Client: The site on ClpS, the bacterial Clp protease adapter, mixes greasy side chains with charges of both signs, mostly on loops. How does a nanobody match such a surface?

The target is: MTITRSEFEYELRELETQPTLKEPGLFQVIMHNDDFTPMEFVVTVLELFFGMERVKAMSVMHEVHAHGRASCGAYSRDVAETKIDQVIEYARRHDHPLLCSVEAL

The starting nanobody is: QVQLQESGGGLVQPGGSLRLSCAASGSSISYHYAGWYRQAPGKQREPVAISDTDGIAYYAEPVKGRFTISRDNAQNKVYLQMNSLKPEDTAVYYCWLRNIITGPESWGQGTQVTVSS

Structure prediction before any mutation:
């Protein structure tokens, strides 16, 4: 993990501590482009952690490359946090700086 | 809004060295990937090096073994040590940050590096 656990947890708590007048519902997992992670690795991550078929995964990978970012899906907070942790850990283990982040809907 | 200011560029002979510095303001670099890109006249901007928040560095092939990226989170600065410079390293060098929590990028205005006899 390239950030400390406490920094990550703090950012997620800030998203959750917004007034509950709105449903604290779904969060998008956003994948960010970088110039060091191979495109084939991105496709693998999308298939493995987001359950995408290859055609969909390639489409999302191209969106990440073309627009700098793309949504990998919308999930409850706990699921989004888990997916982000899994992706980042997997990427670092393979020596890639691939990054995902969360956005509240 | 993060603002970035590069310095340390200039004219240097082939085989020489330069150290680029990037001062960040508006946010802490501790929450950011930090990096350097470059753009030569008539060419697309290309990656040079990035550093994750733990200081693990990634380098483009043409600069491996010659350039070293580093960061100083306490002073909010990013550095690029450039050794064994070649004429093909001539470019405008841009400092780059990406917020690892929220995702946005920030770019500096660039500093010219010219490697020429």

Consultant: It has to cover the hydrophobic parts while leaving polar groups with partners or water. Every structure and binding outcome here is predicted, not measured. Numbering is sequential along each chain, not by an antibody scheme. Mutations are always in the binder, each made on the parent, the best design so far.

Client: Y31 in CDR1 has no steady target contact. Would Y31→R hurt the binder's grip?

Consultant: Yes, it is predicted to weaken binding. No reliable pose emerges, and the contacts don't explain why.

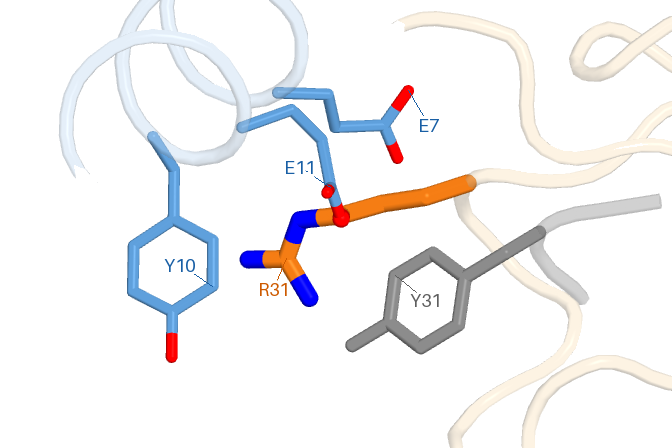
Y31→R near target E7, Y10 and E11, with the old side chain gray, the new one orange and target residues blue. Only one of the repeated predictions is pictured each time, with dashes for its possible hydrogen bonds; the text counts only contacts that most of the models share.

Client: I100 in CDR3 rests against target L99. How does I100→V affect recognition?

Consultant: Predicted recognition improves, and this becomes the parent. Valine keeps the L99 contact with one carbon fewer, so it may simply fit more comfortably.

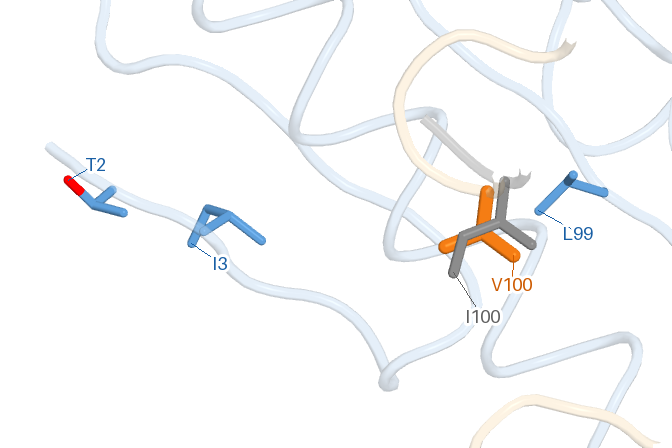
I100→V with target T2, I3 and L99.

Client: Y59 in CDR2 only grazes target F36. Is binding enhanced by Y59→A?

Consultant: No, predicted binding is greatly diminished, with no dependable pose. So faint a contact hardly explains that; perhaps the ring supports the binder's own structure.

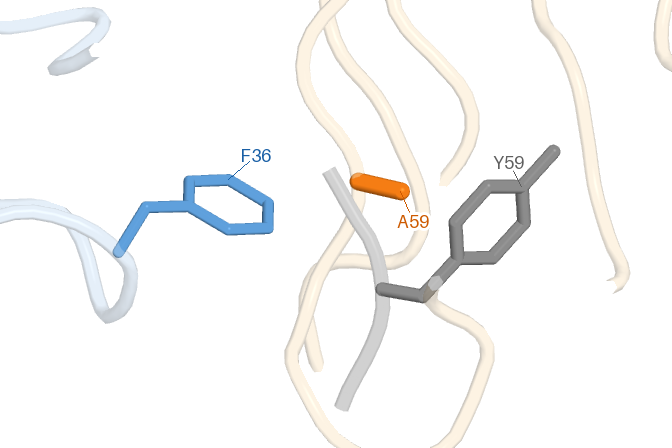
Y59→A with target F36.

Client: D52 in CDR2 forms a salt bridge with target R92, and G103 in CDR3 brushes target H32 and S101. Is D52→T + G103→E an improvement?

Consultant: No, it's modelled as a large step backward. T52 only skims target R92 and P97. E103 lies against target H32 and R69, hydrogen-bonding to the first and forming a salt bridge with the second. Binder Y58 gains a hydrogen bond to the target's H96 backbone, but binder R98 loses its packing against target H32 and L99. The losses may outweigh the gains, though neither mutation can be blamed alone.

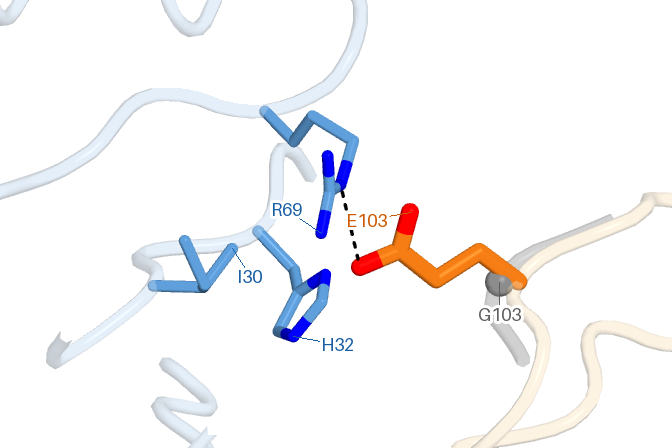
G103→E with target I30, H32 and R69, the old binder laid onto the new pose.

Client: Y33 in CDR1 hydrogen-bonds to the target's R92 and P97 backbone, and lies against its P97 and L99. Would Y33→H loosen the grip?

Consultant: Yes, weaker binding is expected. Histidine keeps the R92 bond and P97 packing, but seems too short to reach the backbone or L99.

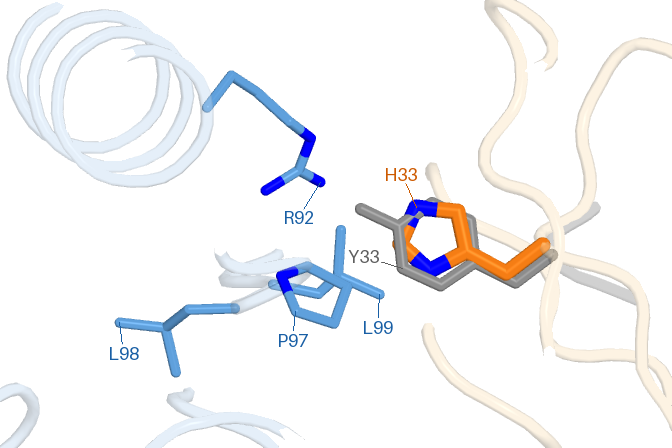
Y33→H with target R92, P97, L98 and L99.

Client: Back to G103, lightly touching target H32 and S101. Could you help me understand the effect of G103→R?

Consultant: Predicted recognition suffers badly, and no convincing pose appears. There may be little room for a long side chain, which would also fit the glutamate design.

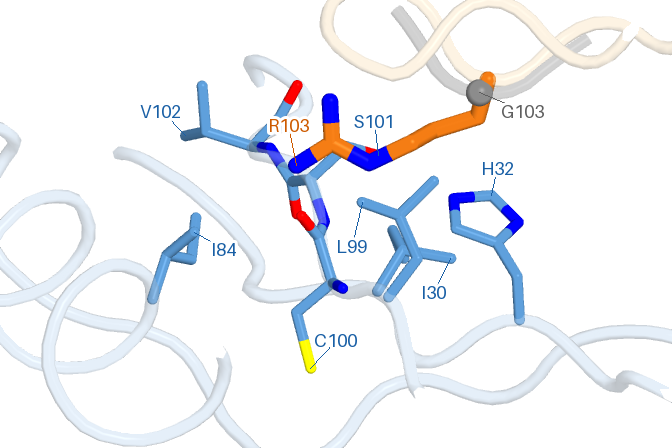
G103→R laid onto the parent's pose, with target residues including H32, L99 and S101.

Client: R98 in CDR3 lies against the target's H32 and L99, and hydrogen-bonds to its H32 and N33 backbone. Does R98→G enhance binding?

Consultant: No, computed binding falls sharply, without a trustworthy pose. Removing the side chain presumably forfeits both the packing and the hydrogen bonds.

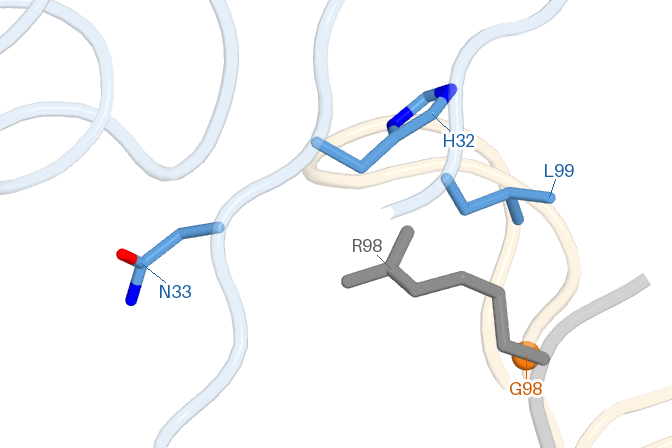
R98→G laid onto the parent's pose, with target H32, N33 and L99.

Client: Is Y33→F better than the parent, whose tyrosine engages target R92, P97 and L99?

Consultant: No, it's a predicted step backward. The ring still meets P97 and L99, but both hydrogen bonds vanish, suggesting that the hydroxyl matters.

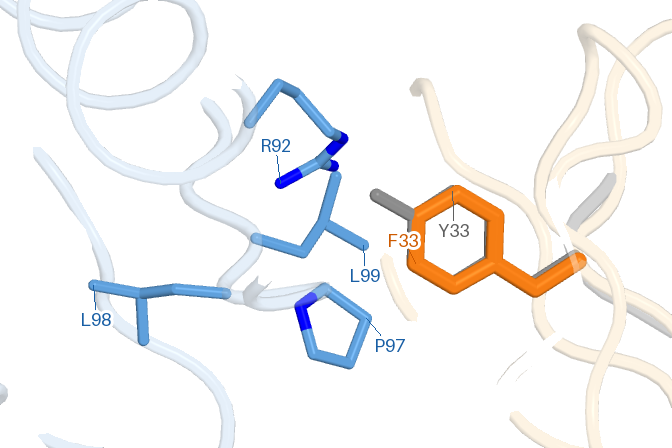
Y33→F with target R92, P97, L98 and L99.

Client: I101 in CDR3 just reaches target S101 and V102. Would I101→R hurt the grip?

Consultant: No, it is predicted to improve it, and this becomes the parent. The same faint contacts remain, so they don't explain the gain. A charged residue may suit an exposed position better.

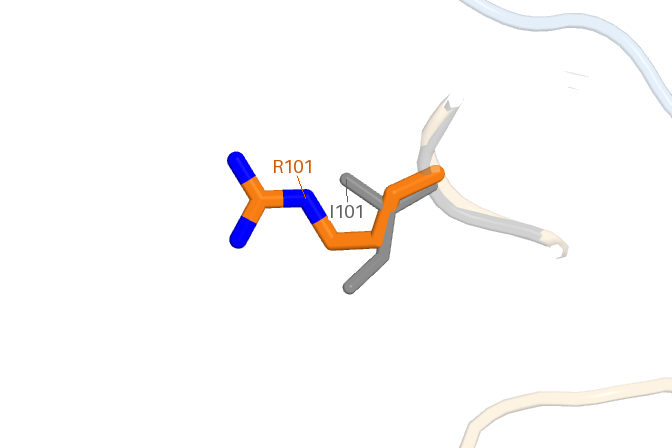
I101→R, with no target residue close enough to draw.

Client: R98 engages target H32, N33 and L99, while P104, also in CDR3, has no lasting contact. What does R98→K + P104→A do to recognition?

Consultant: Modelled recognition improves, and both mutations carry forward. K98 keeps the packing and the bond to the N33 backbone, though not the bond to target H32; A104 makes no steady contact. Lysine may fit better, or losing proline may relax the loop, but the two can't be separated.

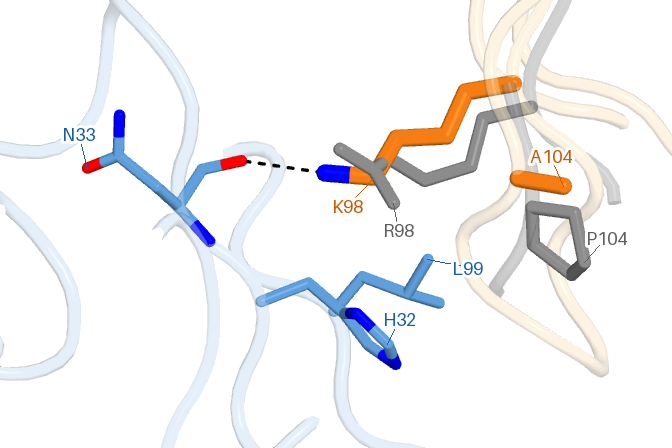
R98→K + P104→A with target H32, N33 and L99.

Client: Y33 holds target R92, P97 and L99, and Y59 grazes target F36. Is binding enhanced by Y33→L + Y59→L?

Consultant: No, it's much diminished in the prediction. L59 still grazes F36, while L33 scarcely reaches R92 and P97. Losing Y33's bonds and packing is a plausible cause, though L59 may contribute.

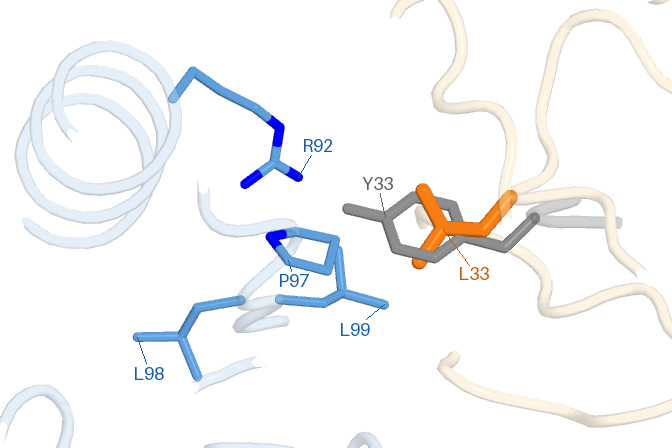
Y33→L with target R92, P97, L98 and L99.

Client: Is Y33→V alone an improvement, replacing that same partner of target R92, P97 and L99?

Consultant: No, it's a major predicted setback. Valine makes no steady contact, and binder K98 loses its packing against target L99. A short side chain apparently cannot span the gap, and its neighbours at the interface may shift.

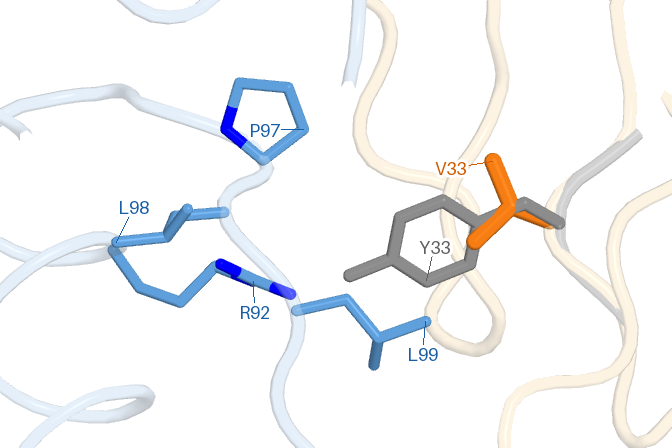
Y33→V with target R92, P97, L98 and L99.

Client: In the current parent, R101 makes a backbone hydrogen bond to target S101. Would R101→V hurt the grip?

Consultant: Yes, binding is expected to weaken. The bond gives way to a glancing touch. Valine, like the original isoleucine, is hydrophobic and beta-branched, which may suit this position poorly.

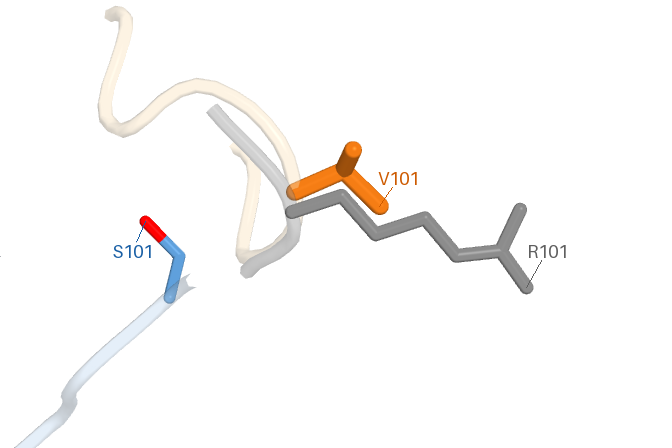
R101→V with target S101.

Client: K98 lies along the target's H32 and L99 and bonds to its N33 backbone. I wonder how K98→T affects recognition.

Consultant: It suffers severely in the model. Threonine only brushes L99. Binder Y33 also loses its bond to the target's P97 backbone, and binder Y58 its packing against target F36. A long, positive side chain here probably helps seat the whole interface.

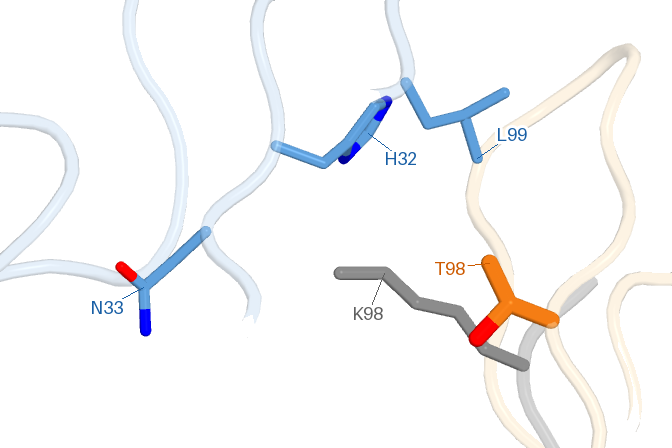
K98→T with target H32, N33 and L99.

Client: D54 in CDR2 has no stable target contact. Does D54→G enhance binding?

Consultant: No, predicted binding is essentially unaltered, so the parent stays. Glycine makes no contact either, which likely explains the indifference.

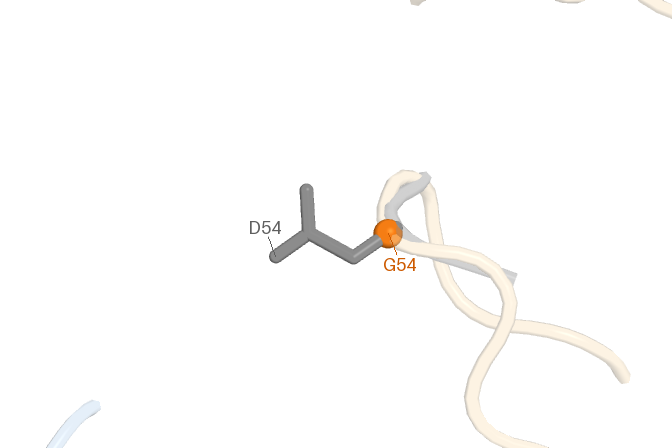
D54→G, with no target residue close enough to draw.

Client: Y33 engages target R92, P97 and L99, and N99 in CDR3 skims target L99. Is Y33→D + N99→D an improvement?

Consultant: No, it's computed to be far worse, with no reliable pose. Losing the ring and placing two negative charges near a hydrophobic patch could both be costly.

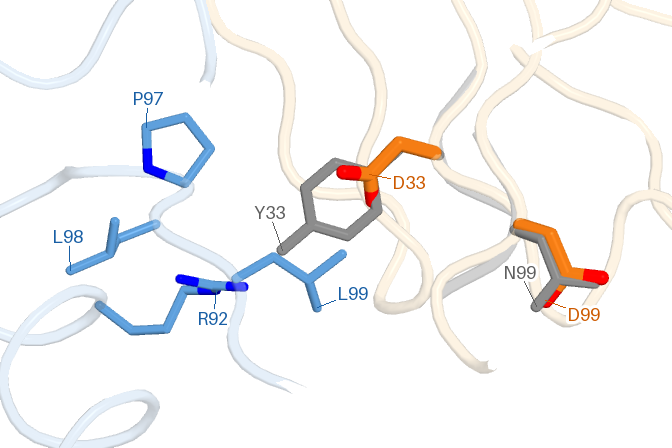
Y33→D + N99→D laid onto the parent's pose, with target R92, P97, L98 and L99.

Client: The binder's own H32 and A34, in CDR1, lack steady target contacts. Would H32→Y + A34→V hurt the grip?

Consultant: No, predicted binding holds steady, and the parent is kept. Neither new residue engages the target, so both probably lie outside the interface.

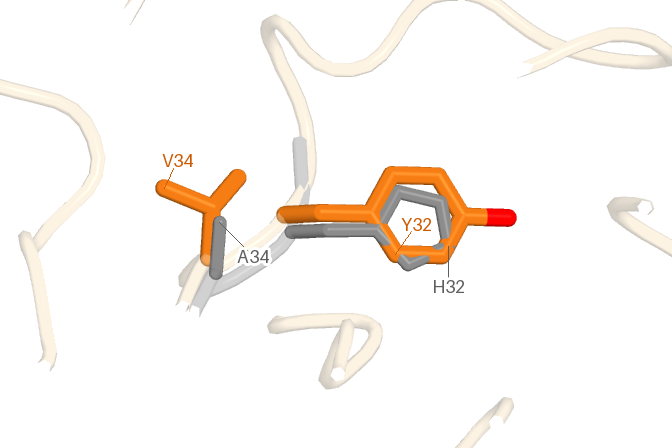
H32→Y + A34→V, with no target residue close enough to draw.

Client: I50 in CDR2 nestles against target F36 and P97. What is the effect of I50→K on recognition?

Consultant: Predicted recognition suffers greatly. Lysine keeps both contacts and adds a salt bridge to target D34, but burying a charge beside hydrophobic residues probably costs more than the bridge returns.

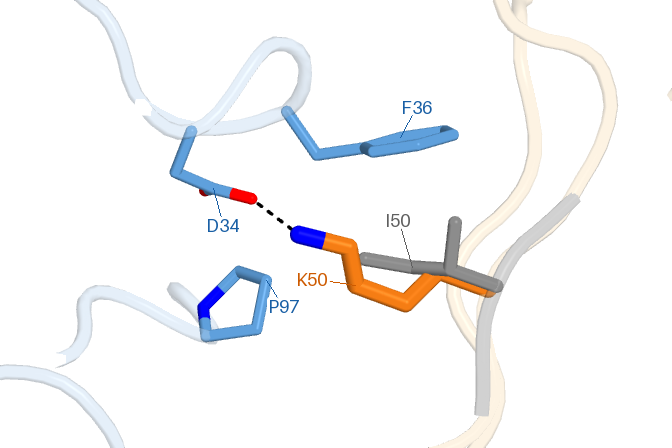
I50→K with target D34, F36 and P97.

Client: Which design comes out best overall?

Consultant: The one carrying R98→K + I100→V + I101→R + P104→A. It is predicted to bind far better than the start, with a confidently modelled interface.

Its sequence is: QVQLQESGGGLVQPGGSLRLSCAASGSSISYHYAGWYRQAPGKQREPVAISDTDGIAYYAEPVKGRFTISRDNAQNKVYLQMNSLKPEDTAVYYCWLKNVRTGAESWGQGTQVTVSS

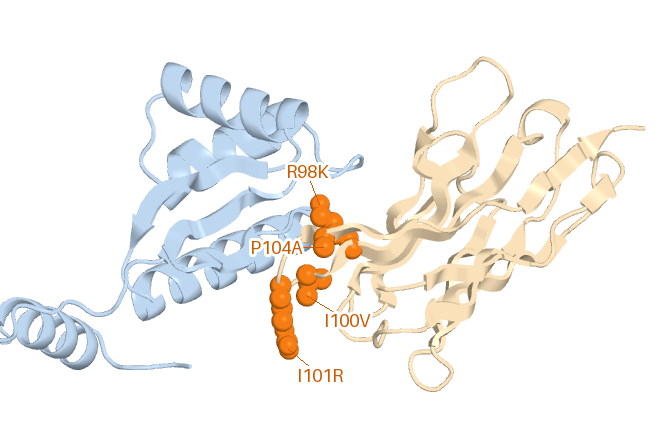
The whole final complex, with the target pale blue, the binder pale orange and side chains that differ from the start as orange spheres.

Client: So what does this target want from a binder?

Consultant: The predictions favor covering the target's F36, P97 and L99 while satisfying nearby polar groups. Binder position 33 wants tyrosine, whose ring packs while its hydroxyl can bond to the target's R92 and P97 backbone. Position 98 wants a long, positive side chain reaching target H32, N33 and L99. Hydrophobic isoleucine suits 50, compact valine suits 100, and arginine beats branched hydrophobics at 101.

The best model also keeps binder Y58 against target F36 and D95 through P97, binder D52 paired with target R92, and framework Y37 and P47 at the target's D35 and F36 loop, though no design tests these singly. The predictions argue against replacing Y33, shortening 98, putting lysine at 50, stripping the ring from 59 or placing long, charged residues at 103. A new salt bridge is no assurance of better predicted binding.